# Side-chain changes in a nanobody against ribosomal RNA small subunit methyltransferase D

Target, ribosomal RNA small subunit methyltransferase D from Alphaproteobacteria: MQLRITGGYLKGKKIIHRKNISVRPTSSKVRQSIFNRIINNHILNTPLSESHFRFTDIFSGSGIIGFEALSRNFKTVNIFENSEVLINSIYKNACKLKIQDRMTLFCTDARLPPKAKEISDIIYIDPPYNAEISIPTILAFEKRGWISENTIIFVETSIKEDLIIPGSYNYIDSRNYGITKISTIKKV

Starting nanobody, numbered sequentially along the chain: QVQLQESGGGLVQAGGSLRLSCAKSGRTFSSYQMGWFRQAPGKEREFVAAISYDGDSTNYADSVKGRFTILRDKGMNTAYLQMNSLEPEDTAVYYCAAGWGNPRDEESYRFWGQGTQVTVSS

Here is the predicted structure of the unmutated complex.
Amino acid sequence: MQLRITGGYLKGKKIIHRKNISVRPTSSKVRQSIFNRIINNHILNTPLSESHFRFTDIFSGSGIIGFEALSRNFKTVNIFENSEVLINSIYKNACKLKIQDRMTLFCTDARLPPKAKEISDIIYIDPPYNAEISIPTILAFEKRGWISENTIIFVETSIKEDLIIPGSYNYIDSRNYGITKISTIKKV
Amino acid sequence: QVQLQESGGGLVQAGGSLRLSCAKSGRTFSSYQMGWFRQAPGKEREFVAAISYDGDSTNYADSVKGRFTILRDKGMNTAYLQMNSLEPEDTAVYYCAAGWGNPRDEESYRFWGQGTQVTVSS
């Protein structure tokens, strides 16, 4: 199965993703919309060209969200994926595209993240089952130093799911894309 | 589980050469990048060199560029560090590592050897 990068300097480049019934890649429409919002709506305080923004892709699966971020000039990307098979696939795709120097691959359970070396500016989270895993994972990342008041968090869920966030986070908005909902939250 | 075994360390005069070897065992070939790090007494461990799983990409610390060469044998699960024009400042314990991602970051390496001592005398 091939996925195509939708924008940036790697637009049209392919990544090869092993088929897995339990892994559903984020659609190209959703990917384009998220990154258009980041870039065009000034969700970050400064332009990407003037800053060294860091992107973290939690429960990454194919890695396609992280590749989209690198193509659009995020300085670095952190990838969290527990499957060694998927991590190895992401690494090989990154080598083919010659961008492995800008990725850190964490082959670990994202619910138990390591202590962060650096704050993430953008976090994207799409757990394999439902939003009930997302909030505990976000709180674990906060406790381990990945999240600041400036971090913007995108949570992918089904439109059937209600995302109940803690009072320490603001619910900024959400958008529906067919059966998929993307919610944006930020630490108070 | 992947295991790494370094060899080839020792004592050498300044200007001399050594070749370090790192044998990877336990699992299958070629999905891991291989790297070398070193730690001098009282200092933090630092990146030295790395080579991608397919051998097509290499990375070197500025302090060793032009003097050290990283190589790997396809299908033998072995990486080598050829160290030429050695200086006393190269004295350290050298660690082999295997992993994925940014070759310069220790966090990219999942598996580590126990280290081999390299001592460069003046």

All structures and outcomes here are predictions rather than measurements, and real binding may differ.

## 1. Trp100Gln

The predicted outcome of Trp100Gln for engagement of the target was a large loss. The binder's Trp100, in CDR3, had rested against the target's helical Glu84, Ile87 and Tyr91 and its strand residues Leu105 and Cys107. With glutamine, no reliable complex emerged. A smaller, polar side chain probably could not cover this largely nonpolar patch. The starting sequence remained the working design.

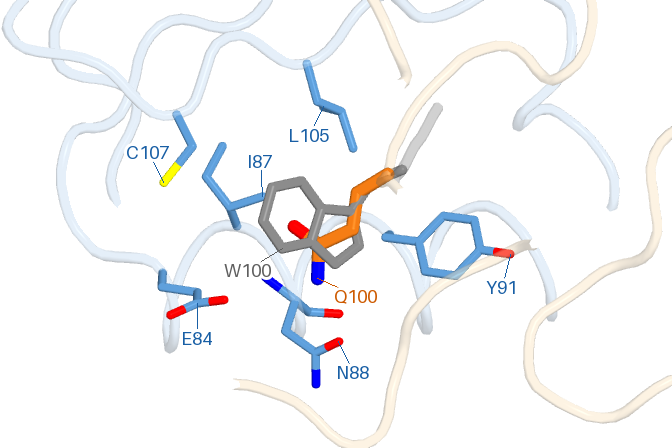
Trp100Gln overlaid on the earlier pose near target Ile87, Tyr91 and Leu105, with the old side chain gray, the new one orange and target residues blue. The close-ups each come from a single predicted structure, whose polar contacts are dashed; some don't hold up in repeat predictions, and the text doesn't count them.

## 2. Glu106Pro

With Glu106Pro in place, the target was predicted to be engaged about as well as by the working design. Neither residue at this CDR3 position made lasting contact with the target, which may explain why losing a charge and restricting the backbone mattered little. The change was not kept.

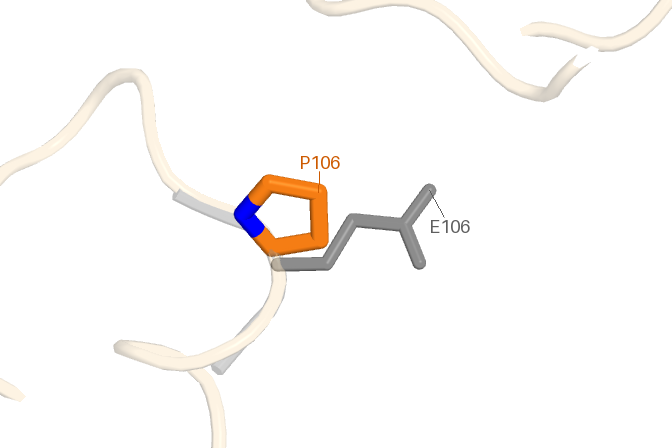
Glu106Pro, with no target residue close enough to be drawn.

## 3. Glu107Tyr

Modelling Glu107Tyr suggested essentially unchanged binding. The binder's Glu107, in CDR3, had leaned on the target's Lys117. Tyrosine kept that contact, reached target Phe106 and hydrogen-bonded to the backbone of Lys115, while binder Trp100 gained a hydrogen bond to target Asn88. The contacts did not explain why this brought no benefit. The working design kept glutamate.

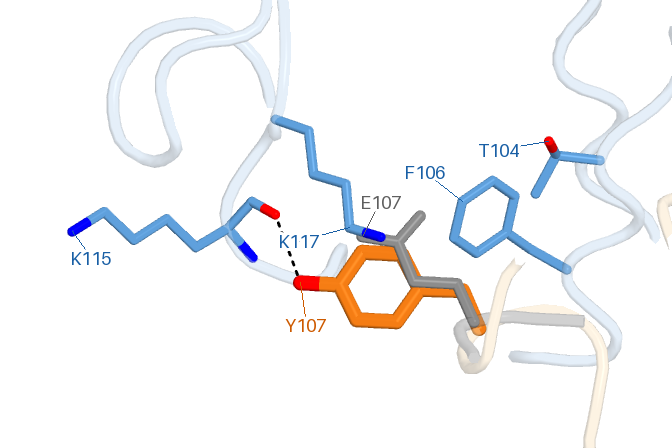
Glu107Tyr beside target Phe106, Lys115 and Lys117.

## 4. Tyr32Lys

With Tyr32Lys, the binder was expected to bind the target less avidly. In CDR1, the tyrosine's hydrogen bond to target Glu84 became a salt bridge. Elsewhere, binder Trp100 hydrogen-bonded to target Asn88 and binder Glu107 formed a salt bridge with target Lys117, while binder Ser57 lost its hydrogen bond to target Gln100. Pairing charges was not enough, perhaps because a flexible lysine is costlier to fix in place and strip of water than an aromatic ring. Tyr32 stayed.

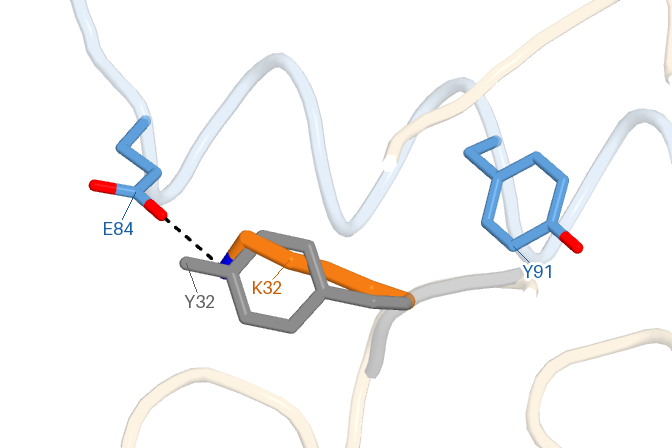
Tyr32Lys beside target Glu84 and Tyr91.

## 5. Ser52Thr and Arg110Lys

With Ser52Thr and Arg110Lys applied, predicted binding was enhanced. In CDR2, Ser52 had only grazed the target's Tyr91 and Cys95, whereas threonine, with its extra methyl group, settled against Cys95. In CDR3, Arg110 had lain against target Cys107, and lysine hydrogen-bonded to that residue's backbone.

The binder's Ser31 and Trp100 also picked up contacts with target Asn88, while its Ser57 lost the hydrogen bond to target Gln100. Neither change was tested alone, so the credit could not be divided. This variant became the working design.

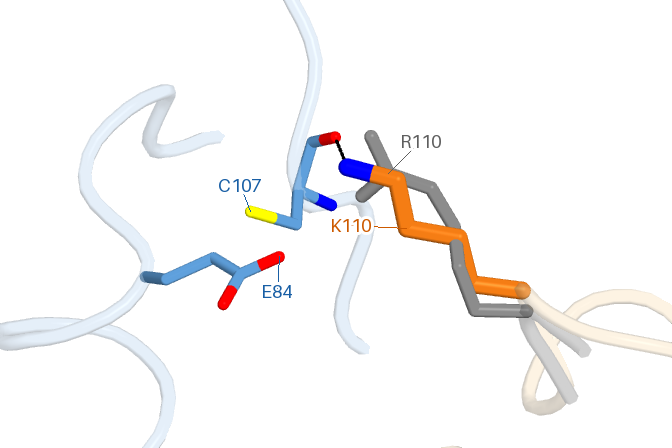
Arg110Lys beside target Glu84 and Cys107.

## 6. Ser108Gly and Lys110Leu

The computed outcome of Ser108Gly with Lys110Leu was a loss of engagement. Both positions, in CDR3, fell out of contact: Ser108 had brushed the target's Met103 and Thr104, and Lys110 had hydrogen-bonded to the backbone of its Cys107. Contacts shifted along the target's helical face, and binder Asn102 lost its backbone pairing with target Gln100. Leucine has no side-chain hydrogen-bond donor and glycine may have loosened the loop, so either could have been responsible. Both were discarded.

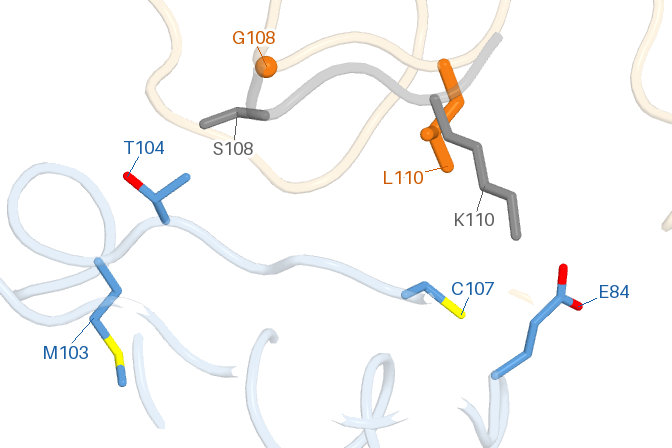
Lys110Leu and Ser108Gly with target Glu84, Met103, Thr104 and Cys107.

## 7. Asn102Met

With Asn102Met in place, the target was predicted to be engaged far less well than by the working design. The binder's Asn102, in CDR3, had paired backbone to backbone with the target's Gln100 and Met103, and had both touched Asp101 and hydrogen-bonded to its backbone. Methionine left no dependable docking arrangement. The short, polar asparagine probably helped seat the loop at the start of the target's strand, and it was retained.

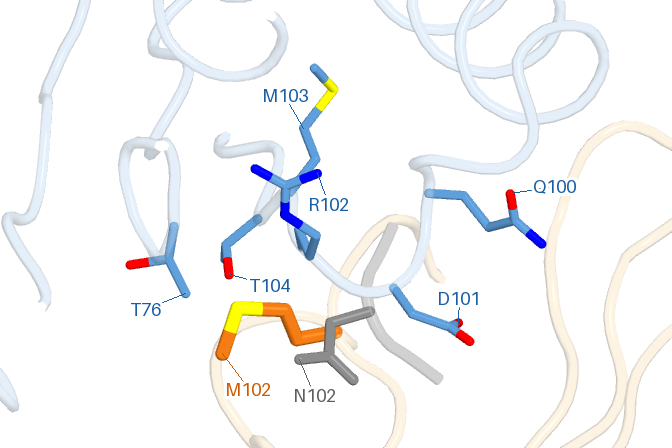
Asn102Met among target Gln100, Asp101, Met103 and Thr104.

## 8. Gly101Phe

Modelling Gly101Phe suggested much poorer binding. The binder's Gly101, between Trp100 and Asn102 in CDR3, had made only light contact with the target's Tyr91, Gln100, Met103 and Leu105. The variant could not be placed on the target with confidence. Those light contacts probably reflected a close approach of the backbone that left no room for a ring. Glycine stayed.

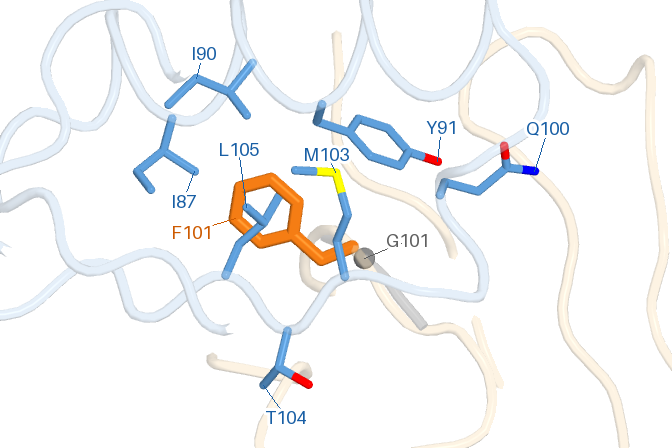
Gly101Phe overlaid on the earlier pose, among target Tyr91, Gln100, Met103 and Leu105.

## 9. Asp105Asn

With Asp105Asn, the binder was expected to bind the target more avidly. The CDR3 aspartate had made a hydrogen bond to target Thr104 and a salt bridge with target Lys117. Asparagine only skimmed Thr104, and the binder's Glu107 now formed a salt bridge with Lys117. Lost contacts would not ordinarily explain a gain, but removing a charge may have eased repulsion within the acidic stretch of binder Asp105, Glu106 and Glu107. The change entered the working design.

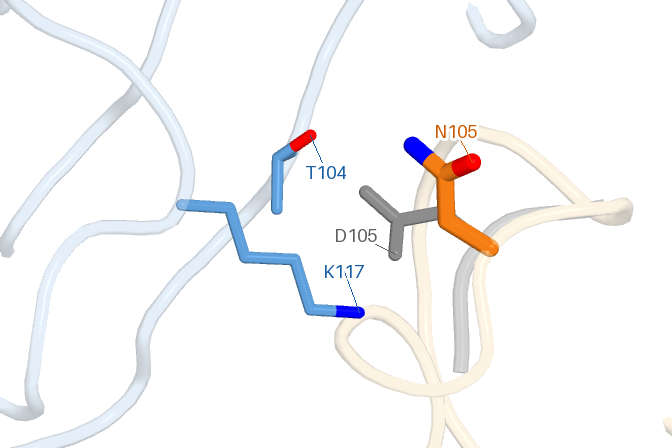
Asp105Asn beside target Thr104 and Lys117.

## 10. Arg27Ser and Thr52Tyr

With Arg27Ser and Thr52Tyr applied, predicted binding was sharply reduced. The binder's Arg27, in CDR1, had no persistent target contact, while its Thr52 had fitted against the target's Cys95 and Gln100. The variant gave no trustworthy complex. Crowding by tyrosine where serine and threonine had fitted seemed the likelier cause, although an indirect role for Arg27 could not be excluded. Neither change was kept.

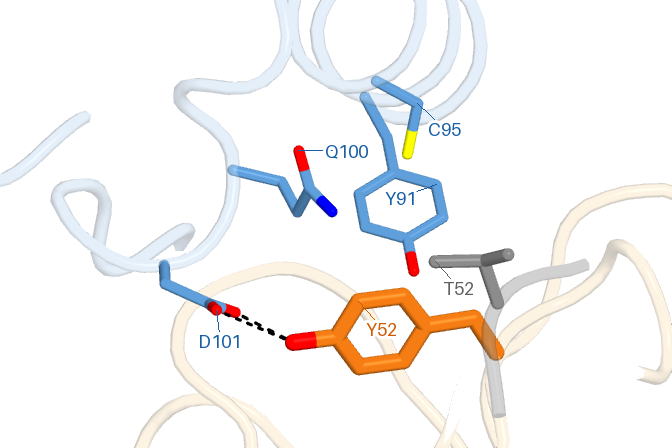
Thr52Tyr among target Tyr91, Cys95, Gln100 and Asp101.

## 11. Trp100Tyr

The predicted outcome of Trp100Tyr for engagement of the target was a loss. Tyrosine still lay against the target's Ile87, Tyr91 and Leu105, but gave up tryptophan's contacts with Glu84 and Cys107 and its hydrogen bond to Asn88. Taken with the glutamine variant, this suggested that an aromatic ring preserved the core of the interaction, while the larger indole was needed to span the whole patch. The working design kept Trp100.

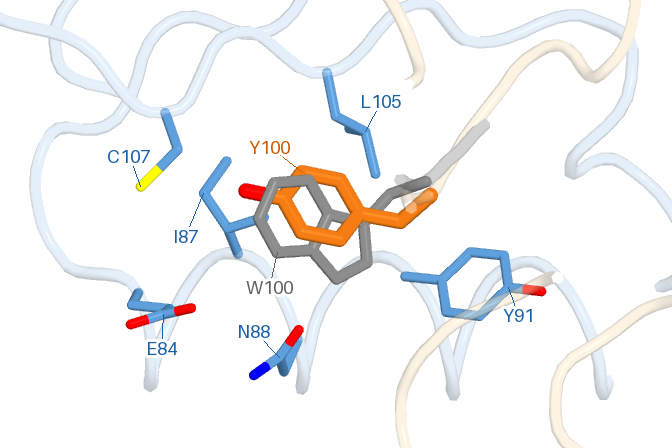
Trp100Tyr with target Glu84, Ile87, Asn88, Tyr91, Leu105 and Cys107.

## 12. Gly101Leu

With Gly101Leu in place, modelled engagement was far worse than with the working design. Where glycine had sat close to the target's Tyr91, Gln100, Met103 and Leu105, leucine allowed no credible fit. Although chemically suited to the nonpolar neighbors, it was probably too bulky, like phenylalanine. The change was dropped.

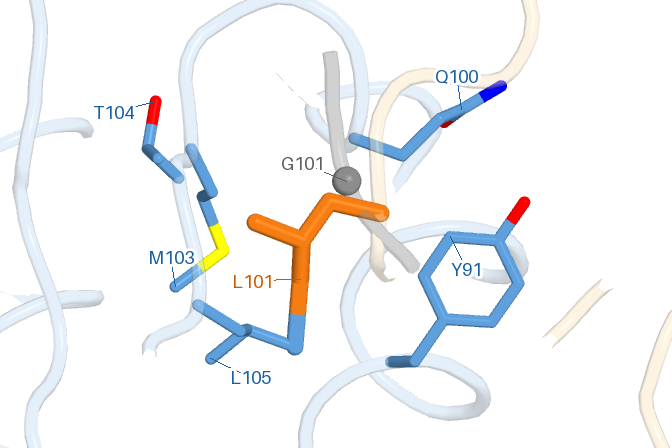
Gly101Leu among target Tyr91, Gln100, Met103 and Leu105.

## 13. Tyr53Gly

Modelling Tyr53Gly suggested much weaker binding. The binder's Tyr53, in CDR2, had lain across the target's helical Tyr91, Lys92 and Cys95 and made a backbone hydrogen bond with Tyr91. Glycine kept only a glancing contact with Tyr91, and a new contact from binder Ser31 to that residue did not compensate. The ring probably buried a substantial piece of the helix surface, and its removal may also have loosened CDR2. Tyr53 was retained.

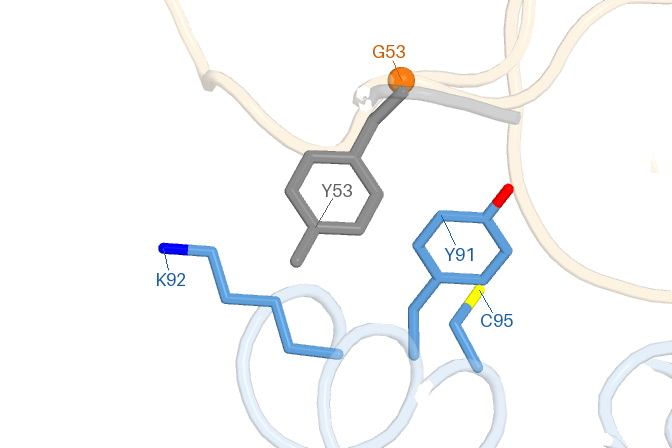
Tyr53Gly beside target Tyr91, Lys92 and Cys95.

## 14. Glu107Tyr

With Glu107Tyr, the binder was expected to bind the target more avidly than the working design did. Glutamate's salt bridge with target Lys117 gave way to a ring resting against the target's Phe106, Pro114 and Lys117, with a hydrogen bond to the backbone of Lys115. Binder Lys110 gained contact with target Cys107, while binder Thr52 left target Cys95 and binder Asn102 lost its hydrogen bond to the backbone of target Asp101.

The same change had been neutral in variant 3. Now, alongside Thr52, Asn105 and Lys110, the ring also reached Pro114, so its value seemed to depend on how the surrounding binder positioned it. This variant became the working design.

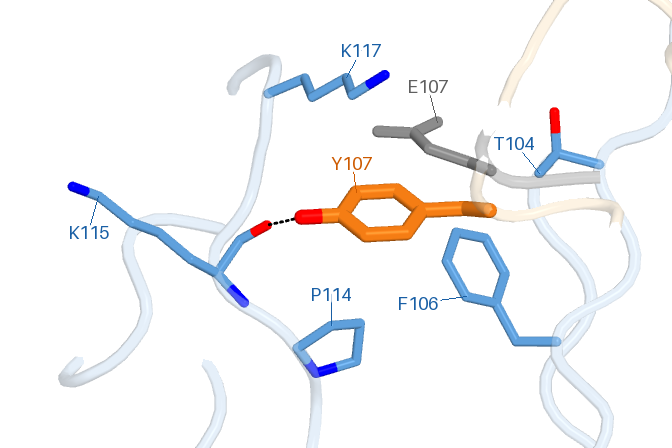
Glu107Tyr beside target Phe106, Pro114, Lys115 and Lys117.

## 15. Ser108Tyr and Lys110Met

With Ser108Tyr and Lys110Met applied, computed binding was greatly reduced. The binder's Ser108 had lightly touched the target's Thr104 and Leu105, and its Lys110 had come to form a salt bridge with target Glu84 while lying against Cys107. No convincing complex remained. Tyrosine may have crowded the target's strand, and methionine could not supply the charge, but the two effects were not separated. Both changes were set aside.

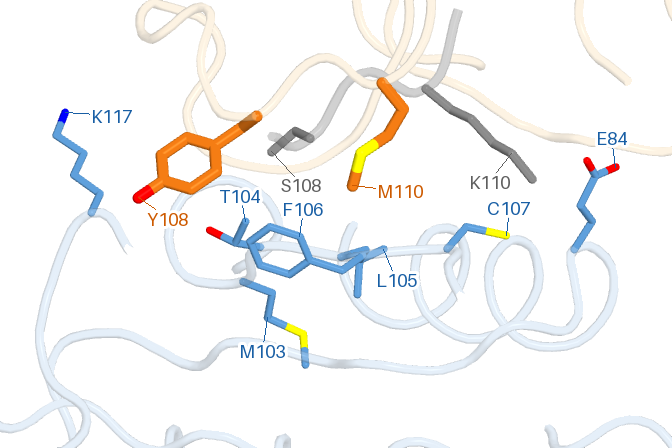
Lys110Met and Ser108Tyr with target Glu84, Thr104, Leu105 and Cys107.

## 16. Gly101Gln

The predicted outcome of Gly101Gln for engagement was a large loss. Glycine had again been tucked beside the target's Tyr91, Gln100, Met103 and Leu105, and glutamine yielded no well-defined binding mode. Aromatic, aliphatic and polar replacements had now fared alike, pointing to limited space or a backbone shape that only glycine adopts easily. Gly101 stayed.

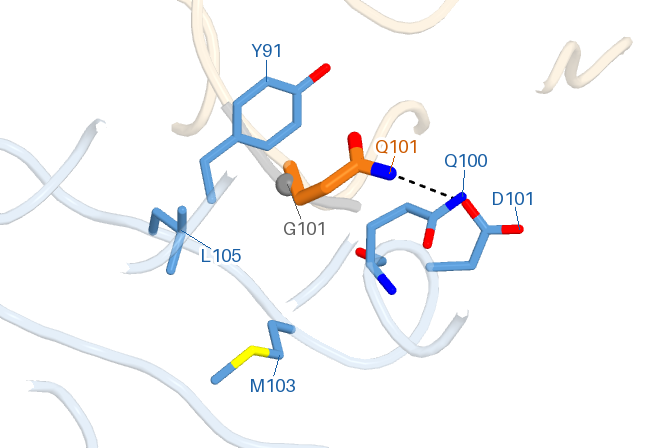
Gly101Gln among target Tyr91, Gln100, Met103 and Leu105.

## 17. Ser57Arg

With Ser57Arg in place, the target was predicted to be engaged about as well as by the working design. Ser57, in CDR2, had only brushed target Gln100, whereas arginine lay against target Asp101 and formed a salt bridge with it. The pairing may have been too exposed to water to repay the cost of ordering a long side chain. The change was not adopted.

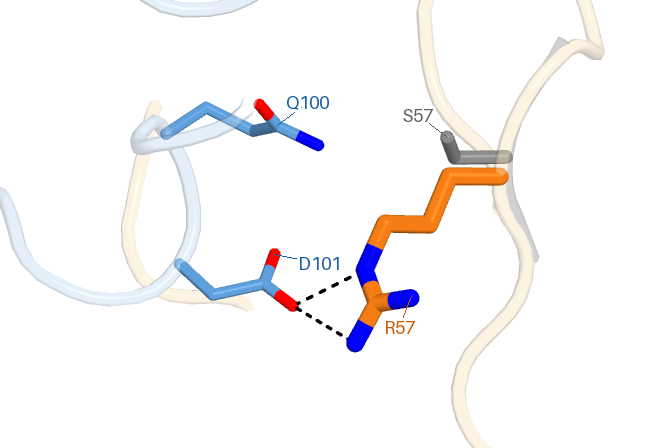
Ser57Arg beside target Gln100 and Asp101.

## The resulting design

The best design was variant 14, carrying Ser52Thr, Asp105Asn, Glu107Tyr and Arg110Lys. Its interface was modelled with confidence, and its predicted binding was far better than that of the starting nanobody.

Final sequence: QVQLQESGGGLVQAGGSLRLSCAKSGRTFSSYQMGWFRQAPGKEREFVAAITYDGDSTNYADSVKGRFTILRDKGMNTAYLQMNSLEPEDTAVYYCAAGWGNPRNEYSYKFWGQGTQVTVSS

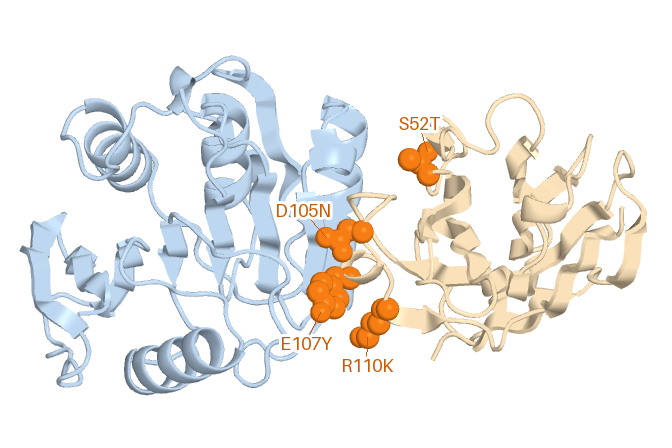
The whole final complex, with the target pale blue, the binder pale orange and the side chains that differ from the start shown as orange spheres.

## What the predictions favored against this target

The predictions favored aromatic cover around the target's Tyr91, with binder Trp100 spanning Ile87, Tyr91 and Leu105, and binder Tyr53 lying across Tyr91, Lys92 and Cys95. They also favored glycine at binder position 101 and asparagine at 102, where CDR3 paired with the backbone of target Gln100 and Met103.

Around that core, the binder did best with tyrosine at 32 hydrogen-bonded to target Glu84, neutral asparagine at 105 beside target Thr104 and, in the later background, tyrosine at 107 against target Phe106, Pro114 and Lys117. Small residues at binder positions 52 and 108 and lysine at 110, near target Glu84 and Cys107, were also preferred, though that evidence came only from paired changes.

The predictions argued against shrinking Trp100 or Tyr53, adding bulk at Gly101 or putting a long nonpolar side chain in place of Asn102. They also gave no reason to chase salt bridges: new ones from binder positions 32 and 57 brought no gain, while the changes at 105 and 107 each gave one up and improved predicted binding.